# Nanobody mutations against a TIGR02450 family Trp-rich protein

The target was a TIGR02450 family Trp-rich protein from Gammaproteobacteria.

Target sequence: MNRIHPKALYGSKWTKTHVEGKERHFMVIDVEFDENQKVTRCLIQAVINHRLFPIDWRELKNQENWIMGWK

Starting nanobody, numbered sequentially along the chain: QLQLVESGGGLVQAGGSLRLSCTASGSVIVWGWFRQGPGKEREFVASIVISRGKTYYVDSVKGRFTISRDNAKNTLYLQMNSLKSEDTAVYYCAAFTETSGEYYDHWGKGTRVTVSS

Here is the predicted structure of the unmutated complex.
Amino acid sequence: MNRIHPKALYGSKWTKTHVEGKERHFMVIDVEFDENQKVTRCLIQAVINHRLFPIDWRELKNQENWIMGWK
Amino acid sequence: QLQLVESGGGLVQAGGSLRLSCTASGSVIVWGWFRQGPGKEREFVASIVISRGKTYYVDSVKGRFTISRDNAKNTLYLQMNSLKSEDTAVYYCAAFTETSGEYYDHWGKGTRVTVSS
């Protein structure tokens, strides 16, 4: 399980383990929190084409699908 | 429904400058510019994340183009300097507003930029 805390999400870099097309590297470009410090929006951007994906940030913990960093 | 209206396109000589504008009728999360040259696929040019002010550029325009916004006018700008013939394209304003399954979910009709040698 990848170790990532909600406060460290913004600007974090990720590699998808099962590359679809040319979209291998991603970066978290927007994170919103509610009044209880729970994440309400996590937006990642594919580096190669700047496509935007809303994601449940907890999916990034799954090391079968995501590697921390641009590898 | 969000509307995006571009303006500022035209004919300019290589080495010249243009500023494109895009006015939005509502709020956006990510706001940007794409372009489509003759016989080419549409490509990303620049974007700004509204909440944080962070900007992103395609490598071919870094140092020449600057994306910015005016919150009071709800207007996005693209300042294009040192224009080259390969910058000739229809330029589209695009917005992401968190529509499910969409990456940029609102698009303007485009404004044509022609760079002559």
């Amino acid at each position: 399980m990848n170790r990532i805390h909600p406060k460290a999400l913004y600007g974090s870099k990720w590699t998808k383990t099962h590359v679809e097309g040319k979209e291998r590297h991603f970066m978290v470009i927007d994170v919103e929190f509610d009044e209880n410090q729970k994440v309400t929006r996590c937006l990642i951007q594919a580096v190669i084409n700047h496509r935007l994906f809303p994601i449940d940030w907890r999916e990034l913990k799954n090391q079968e699908n995501w590697i921390m960093g641009w590898k | 429904q969000l509307q995006l209206v571009e303006s500022g396109g035209g004919l300019v000589q290589a080495g010249g400058s243009l500023r494109l504008s895009c006015t939005a009728s509502g709020s956006v999360i990510v706001w940007g510019w794409f372009r489509q040259g003759p016989g080419k696929e549409r490509e990303f040019v620049a974007s700004i994340v509204i909440s944080r002010g962070k900007t992103y550029y395609v490598d071919s325009v870094k140092g020449r183009f600057t994306i910015s916004r005016d919150n009071a006018k709800n207007t996005l700008y693209l300042q294009m300097n040192s224009l080259k013939s390969e910058d000739t394209a229809v330029y589209y304003c695009a917005a992401f507003t968190e529509t499910s399954g969409e990456y940029y979910d609102h698009w303007g009709k485009g404004t044509r930029v022609t760079v002559s040698s």

All structures and binding outcomes here were computed, and none was measured in an experiment.

## The patch around target L52 and its surroundings

For the F96V candidate, binding was predicted to deteriorate sharply. Binder F96 had rested against target L43, L52 and P54, and with valine no reliable complex emerged. The short side chain probably could not cover this nonpolar patch. The starting design remained the reference.

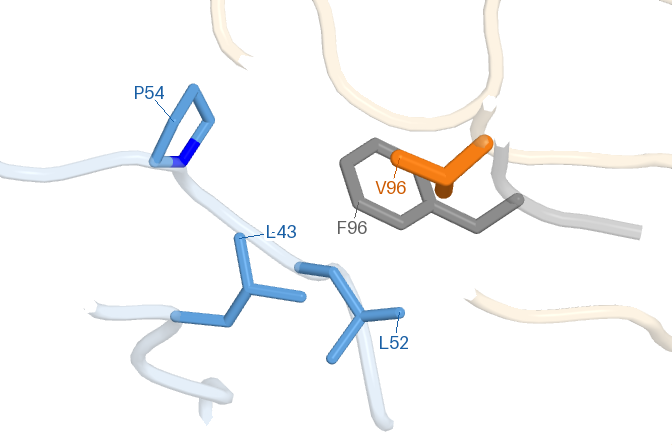
F96V beside target L43, L52 and P54, with the old side chain in gray, the new one in orange and target residues in blue. Each close-up shows one of several predicted models, with close polar atoms joined by dashes; a bond that most other predictions lack is treated as absent in the text.

The computed verdict on D105Y was improved binding. The aspartate had made no lasting contact, whereas tyrosine lay against target L52 and hydrogen-bonded to its backbone, which plausibly explained the gain. Binder Y103 also shifted from target R51 toward R41, L43 and P54. This candidate became the reference.

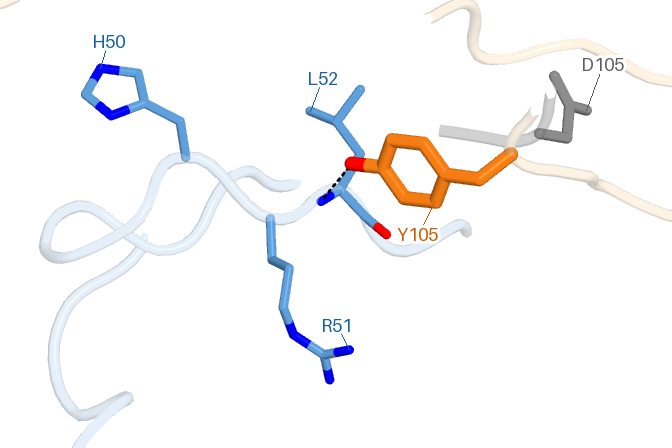
D105Y with target H50, R51 and L52.

The binder was changed by R52W, Y56L, E98Y and Y103S, and severe impairment was predicted. Binder R52 had formed a salt bridge with target D30, while binder Y56 had covered target M27 and I29. Binder Y103 had also touched the target, though E98 had no steady contact. The candidate could not be placed confidently, and no single mutation could be blamed.

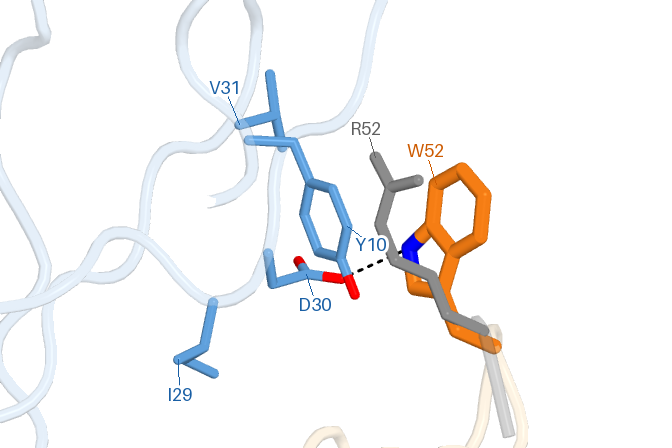
R52W with target Y10, I29, D30 and V31.

Applied to the reference, Y105F was predicted to be highly detrimental. Removing the hydroxyl cost both the hydrogen bond and the steady packing with target L52. An aromatic ring alone apparently did not stay seated there.

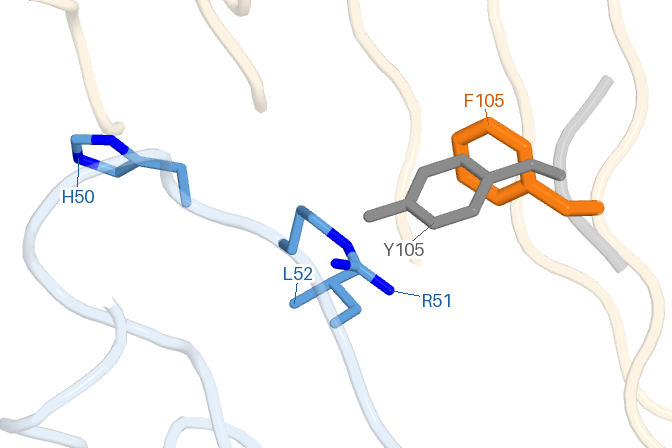
Y105F with target H50, R51 and L52.

## The strand surface from target M27 to P54

With Y56H, the nanobody was expected to bind far more loosely. Tyrosine had lain across target M27 and I29, but histidine only grazed target Y10 and I29. The smaller, more polar ring was probably a poor match for the methionine and isoleucine side chains.

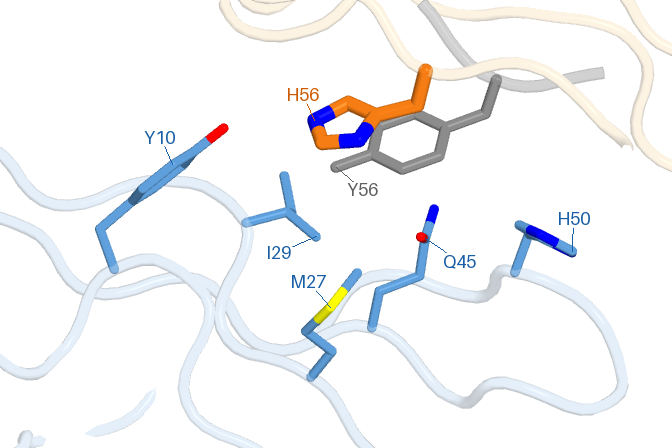
Y56H with target Y10, M27, I29, Q45 and H50.

As for binder I29W, modelled binding improved. Isoleucine had touched only target R41. Tryptophan kept that contact, reached target L43 and hydrogen-bonded to target D30, while binder F96 regained target P54. The indole seemed to suit this mixed surface by pairing a broad nonpolar face with an NH donor. W29 joined Y105 in the reference.

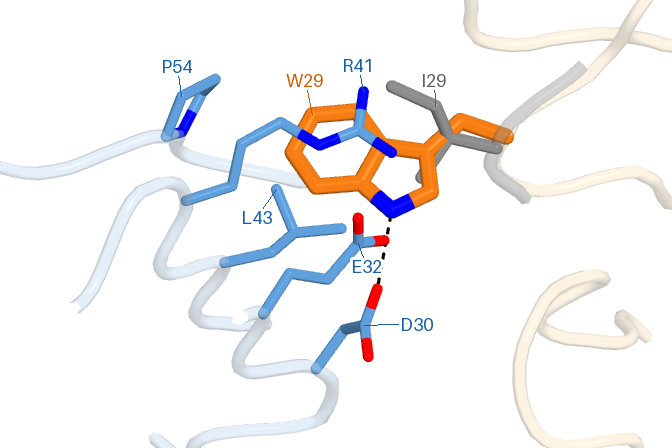
Binder I29W with target D30, E32, R41, L43 and P54.

For the F96Y candidate, predicted binding deteriorated greatly. Phenylalanine had contacted target L52 and P54, and tyrosine retained only P54. In this reference, accommodating the added hydroxyl may have drawn the ring away from the leucine.

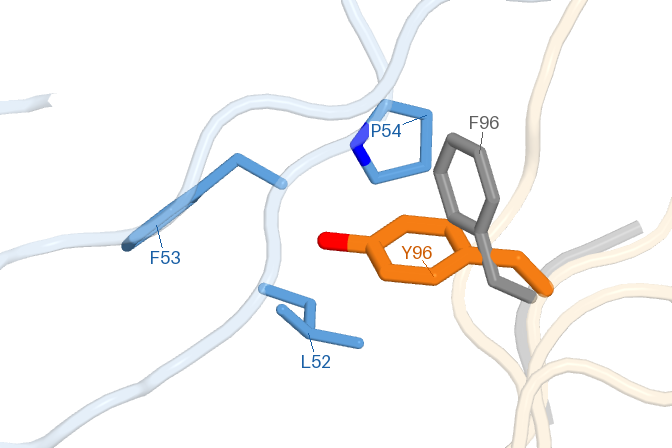
F96Y with target L52, F53 and P54, the old binder superimposed on the new pose.

The verdict on V30Y with Y105M was a large predicted reduction in binding. Both original residues had leaned on target L52, and the candidate had no dependable bound arrangement. Crowding at binder position 30 or loss of the tyrosine at 105 could have been responsible, but the two were not separated.

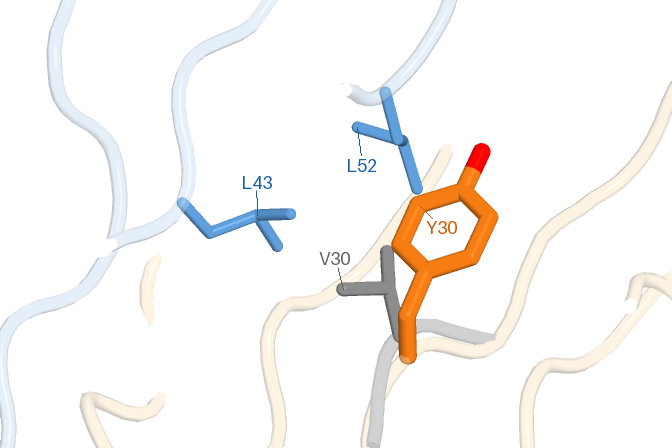
V30Y with target L43 and L52, the variant superimposed on the earlier design's pose.

The binder was changed by W29S, and what followed in the prediction was strong impairment. Serine merely brushed target R41, losing the hydrogen bond to target D30 and the packing against L43. Binder Y103 picked up target L43, but that apparently could not replace the indole.

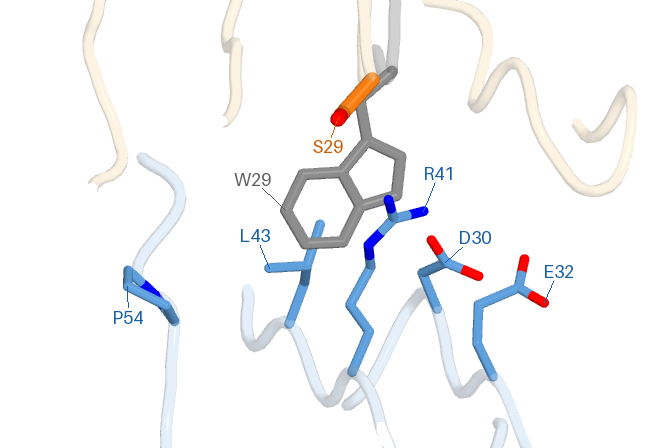
W29S with target D30, E32, R41, L43 and P54.

Applied together, W29I and F96Y were predicted to be detrimental. Binder I29 kept only target R41, and Y96 met target L43 and L52 rather than L52 and P54. Binder Y103 gained packing against target R41 and L43 and a hydrogen bond to R41. That rearrangement may explain why the loss was milder than with F96Y alone.

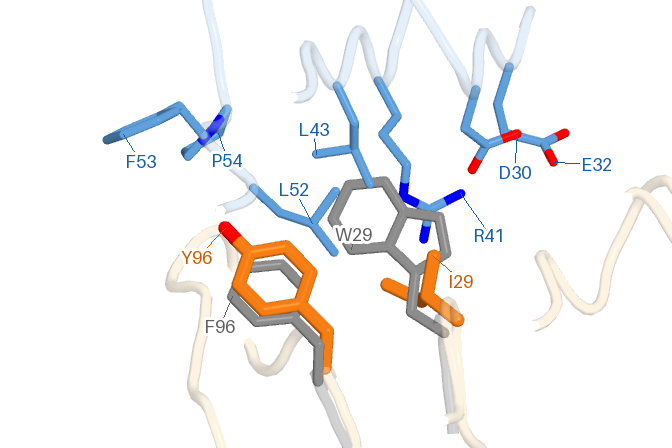
W29I and F96Y with target D30, R41, L43, L52 and P54.

With F96D, much looser binding was expected. Phenylalanine had covered target L52 and P54, whereas the aspartate candidate yielded no credible complex. Burying a carboxylate against nonpolar side chains is costly, which probably compounded the loss of the ring.

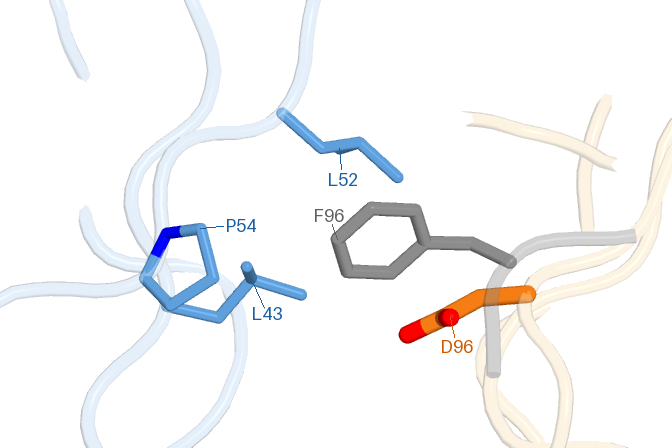
F96D with target L43, L52 and P54, the variant superimposed on the earlier design's pose.

## Target D30, E32 and the neighboring nonpolar patch

In the case of W31M with S51R, computed binding improved. Binder S51 had hydrogen-bonded to target D30, while the longer arginine lay against target E32 and formed a salt bridge with it. Binder W29 added target C42 and P54, and target R41 traded a salt bridge with binder E98 for a hydrogen bond with Y103. Binder position 31 had no steady contact before or after, although an indirect contribution remained possible. Both mutations entered the reference.

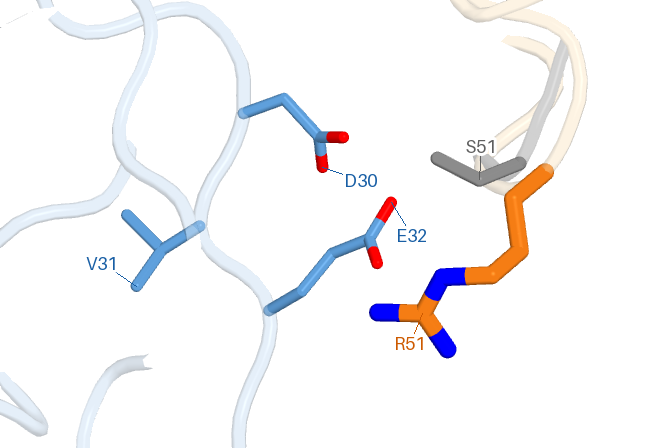
S51R with target D30, V31 and E32.

For the W29I candidate, binding was predicted to fall steeply. Tryptophan had spanned target R41, C42, L43 and P54 while hydrogen-bonding to D30, and isoleucine reached only R41. Binder F96 also lost target P54. The reversion supported the case for a large ring at this position.

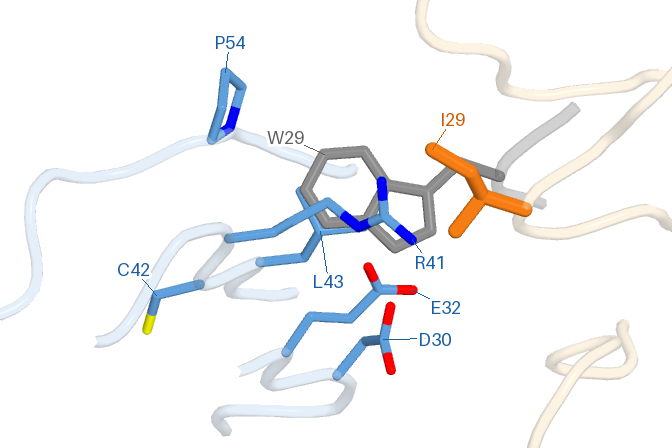
W29I with target D30, R41, C42, L43 and P54.

The modelled verdict on F96Y in this reference was essentially unchanged binding. Tyrosine kept target L52 and P54, gave up L43 and added a hydrogen bond to the L52 backbone, perhaps an even trade. The contrast with its earlier result suggested that tolerance of the hydroxyl depended on the rest of the binder. The reference kept F96.

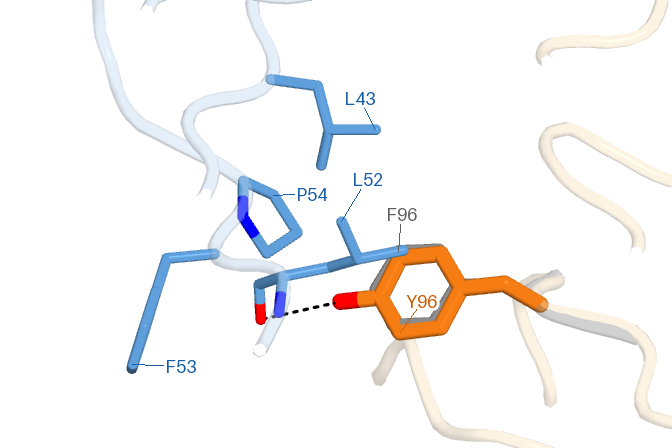
F96Y with target L43, L52, F53 and P54.

The binder received W29H, V49K, R52W and Y103W, and major impairment was predicted. Binder W29, V49 and R52 had all contacted target D30, and Y103 had hydrogen-bonded to target R41. No trustworthy placement remained. Disturbing so much around D30 was a plausible cause, though the individual effects were unresolved.

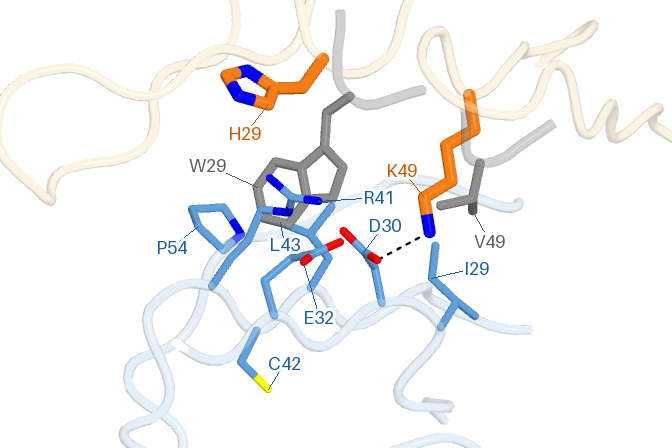
W29H and V49K with target I29, D30, E32, R41, C42, L43 and P54.

Applied to the reference, S100G was predicted to be roughly neutral. Neither serine nor glycine made a persistent target contact, consistent with a position outside the interface. The mutation was not carried forward.

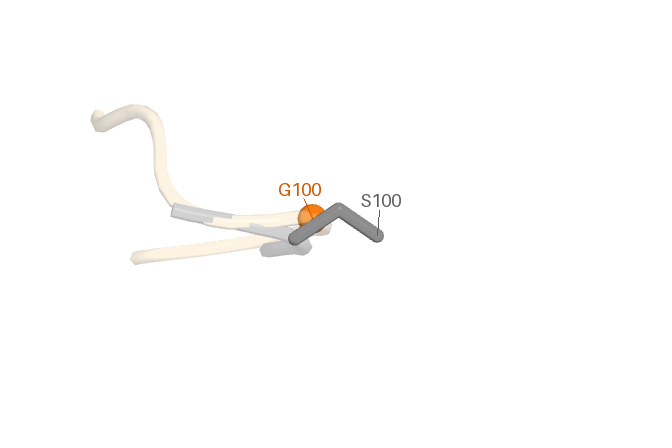
S100G, with no target residue near enough to be drawn.

With R52F, the nanobody was expected to bind much more weakly. Arginine had touched target Y10, formed a salt bridge with D30 and hydrogen-bonded to the V31 backbone. Phenylalanine, which has neither a charge nor a side-chain donor, only rested against target D30. The missing polar interactions probably drove the loss.

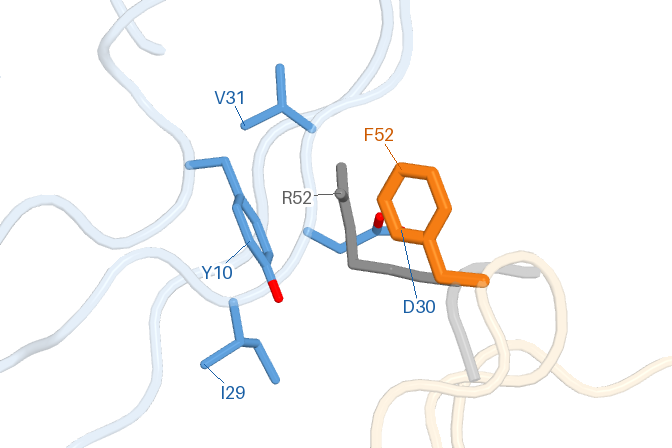
R52F with target Y10, I29, D30 and V31.

As for V30I with R52Y, predicted binding suffered badly. Binder I30 extended from target L52 to target I29 and L43. Binder Y52 preserved the contact with target Y10 and the V31 backbone hydrogen bond, but not the D30 salt bridge. Binder W29 lost its own bond to D30 and some packing, and binder R51 sat near the like-charged target R41. The lost salt bridge was a likely factor, although V30I may have contributed.

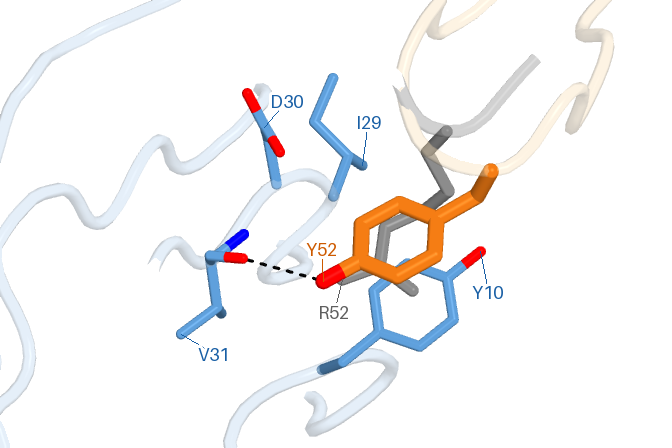
R52Y with target Y10, I29, D30 and V31.

For the candidate combining V28A, R51K, F96Y and Y104H, binding was predicted to improve. Binder K51 kept the salt bridge to target E32, and Y96 again exchanged target L43 for a hydrogen bond to the L52 backbone. Binder positions 28 and 104 had no stable contact before or after. Since F96Y alone had been about neutral, the contacts did not explain the gain. All four mutations were kept.

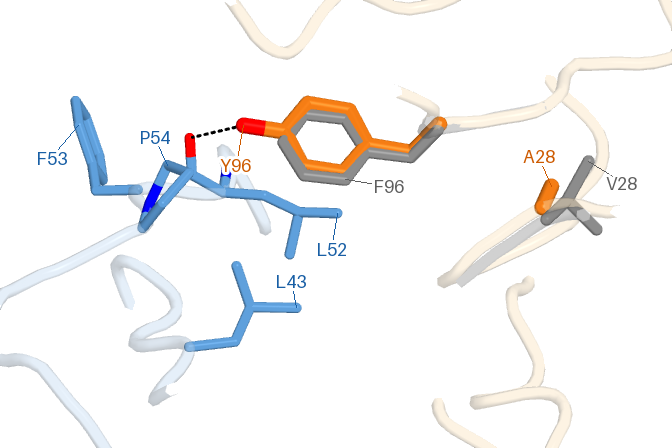
F96Y and V28A with target L43, L52, F53 and P54.

## The interface as a whole

That last candidate was the best overall, with a confidently modelled interface and far better predicted binding than the start. It carried V28A, I29W, W31M, S51K, F96Y, Y104H and D105Y.

Final sequence: QLQLVESGGGLVQAGGSLRLSCTASGSAWVMGWFRQGPGKEREFVASIVIKRGKTYYVDSVKGRFTISRDNAKNTLYLQMNSLKSEDTAVYYCAAYTETSGEYHYHWGKGTRVTVSS

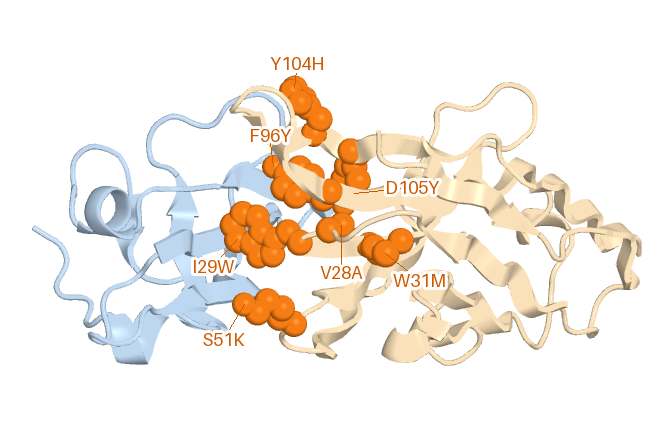
The final complex, with the target in pale blue, the binder in pale orange and side chains that differ from the start as orange spheres.

Around target D30, the predictions favored tryptophan at binder position 29, for broad packing plus a hydrogen bond, and arginine at 52, for a salt bridge plus a bond to the target backbone. A positive residue at binder position 51, facing target E32, featured in the best designs but was never introduced alone.

On the nonpolar surfaces, the predictions favored binder Y56 over target M27 and I29, binder Y105 beside target L52, and an aromatic ring at binder position 96 over target L52 and P54. Phenylalanine was the dependable choice at 96, while tyrosine depended on context. They argued against smaller residues at binder position 29, aromatic replacements at 52, histidine at 56, valine or aspartate at 96, and removal of the hydroxyl at 105.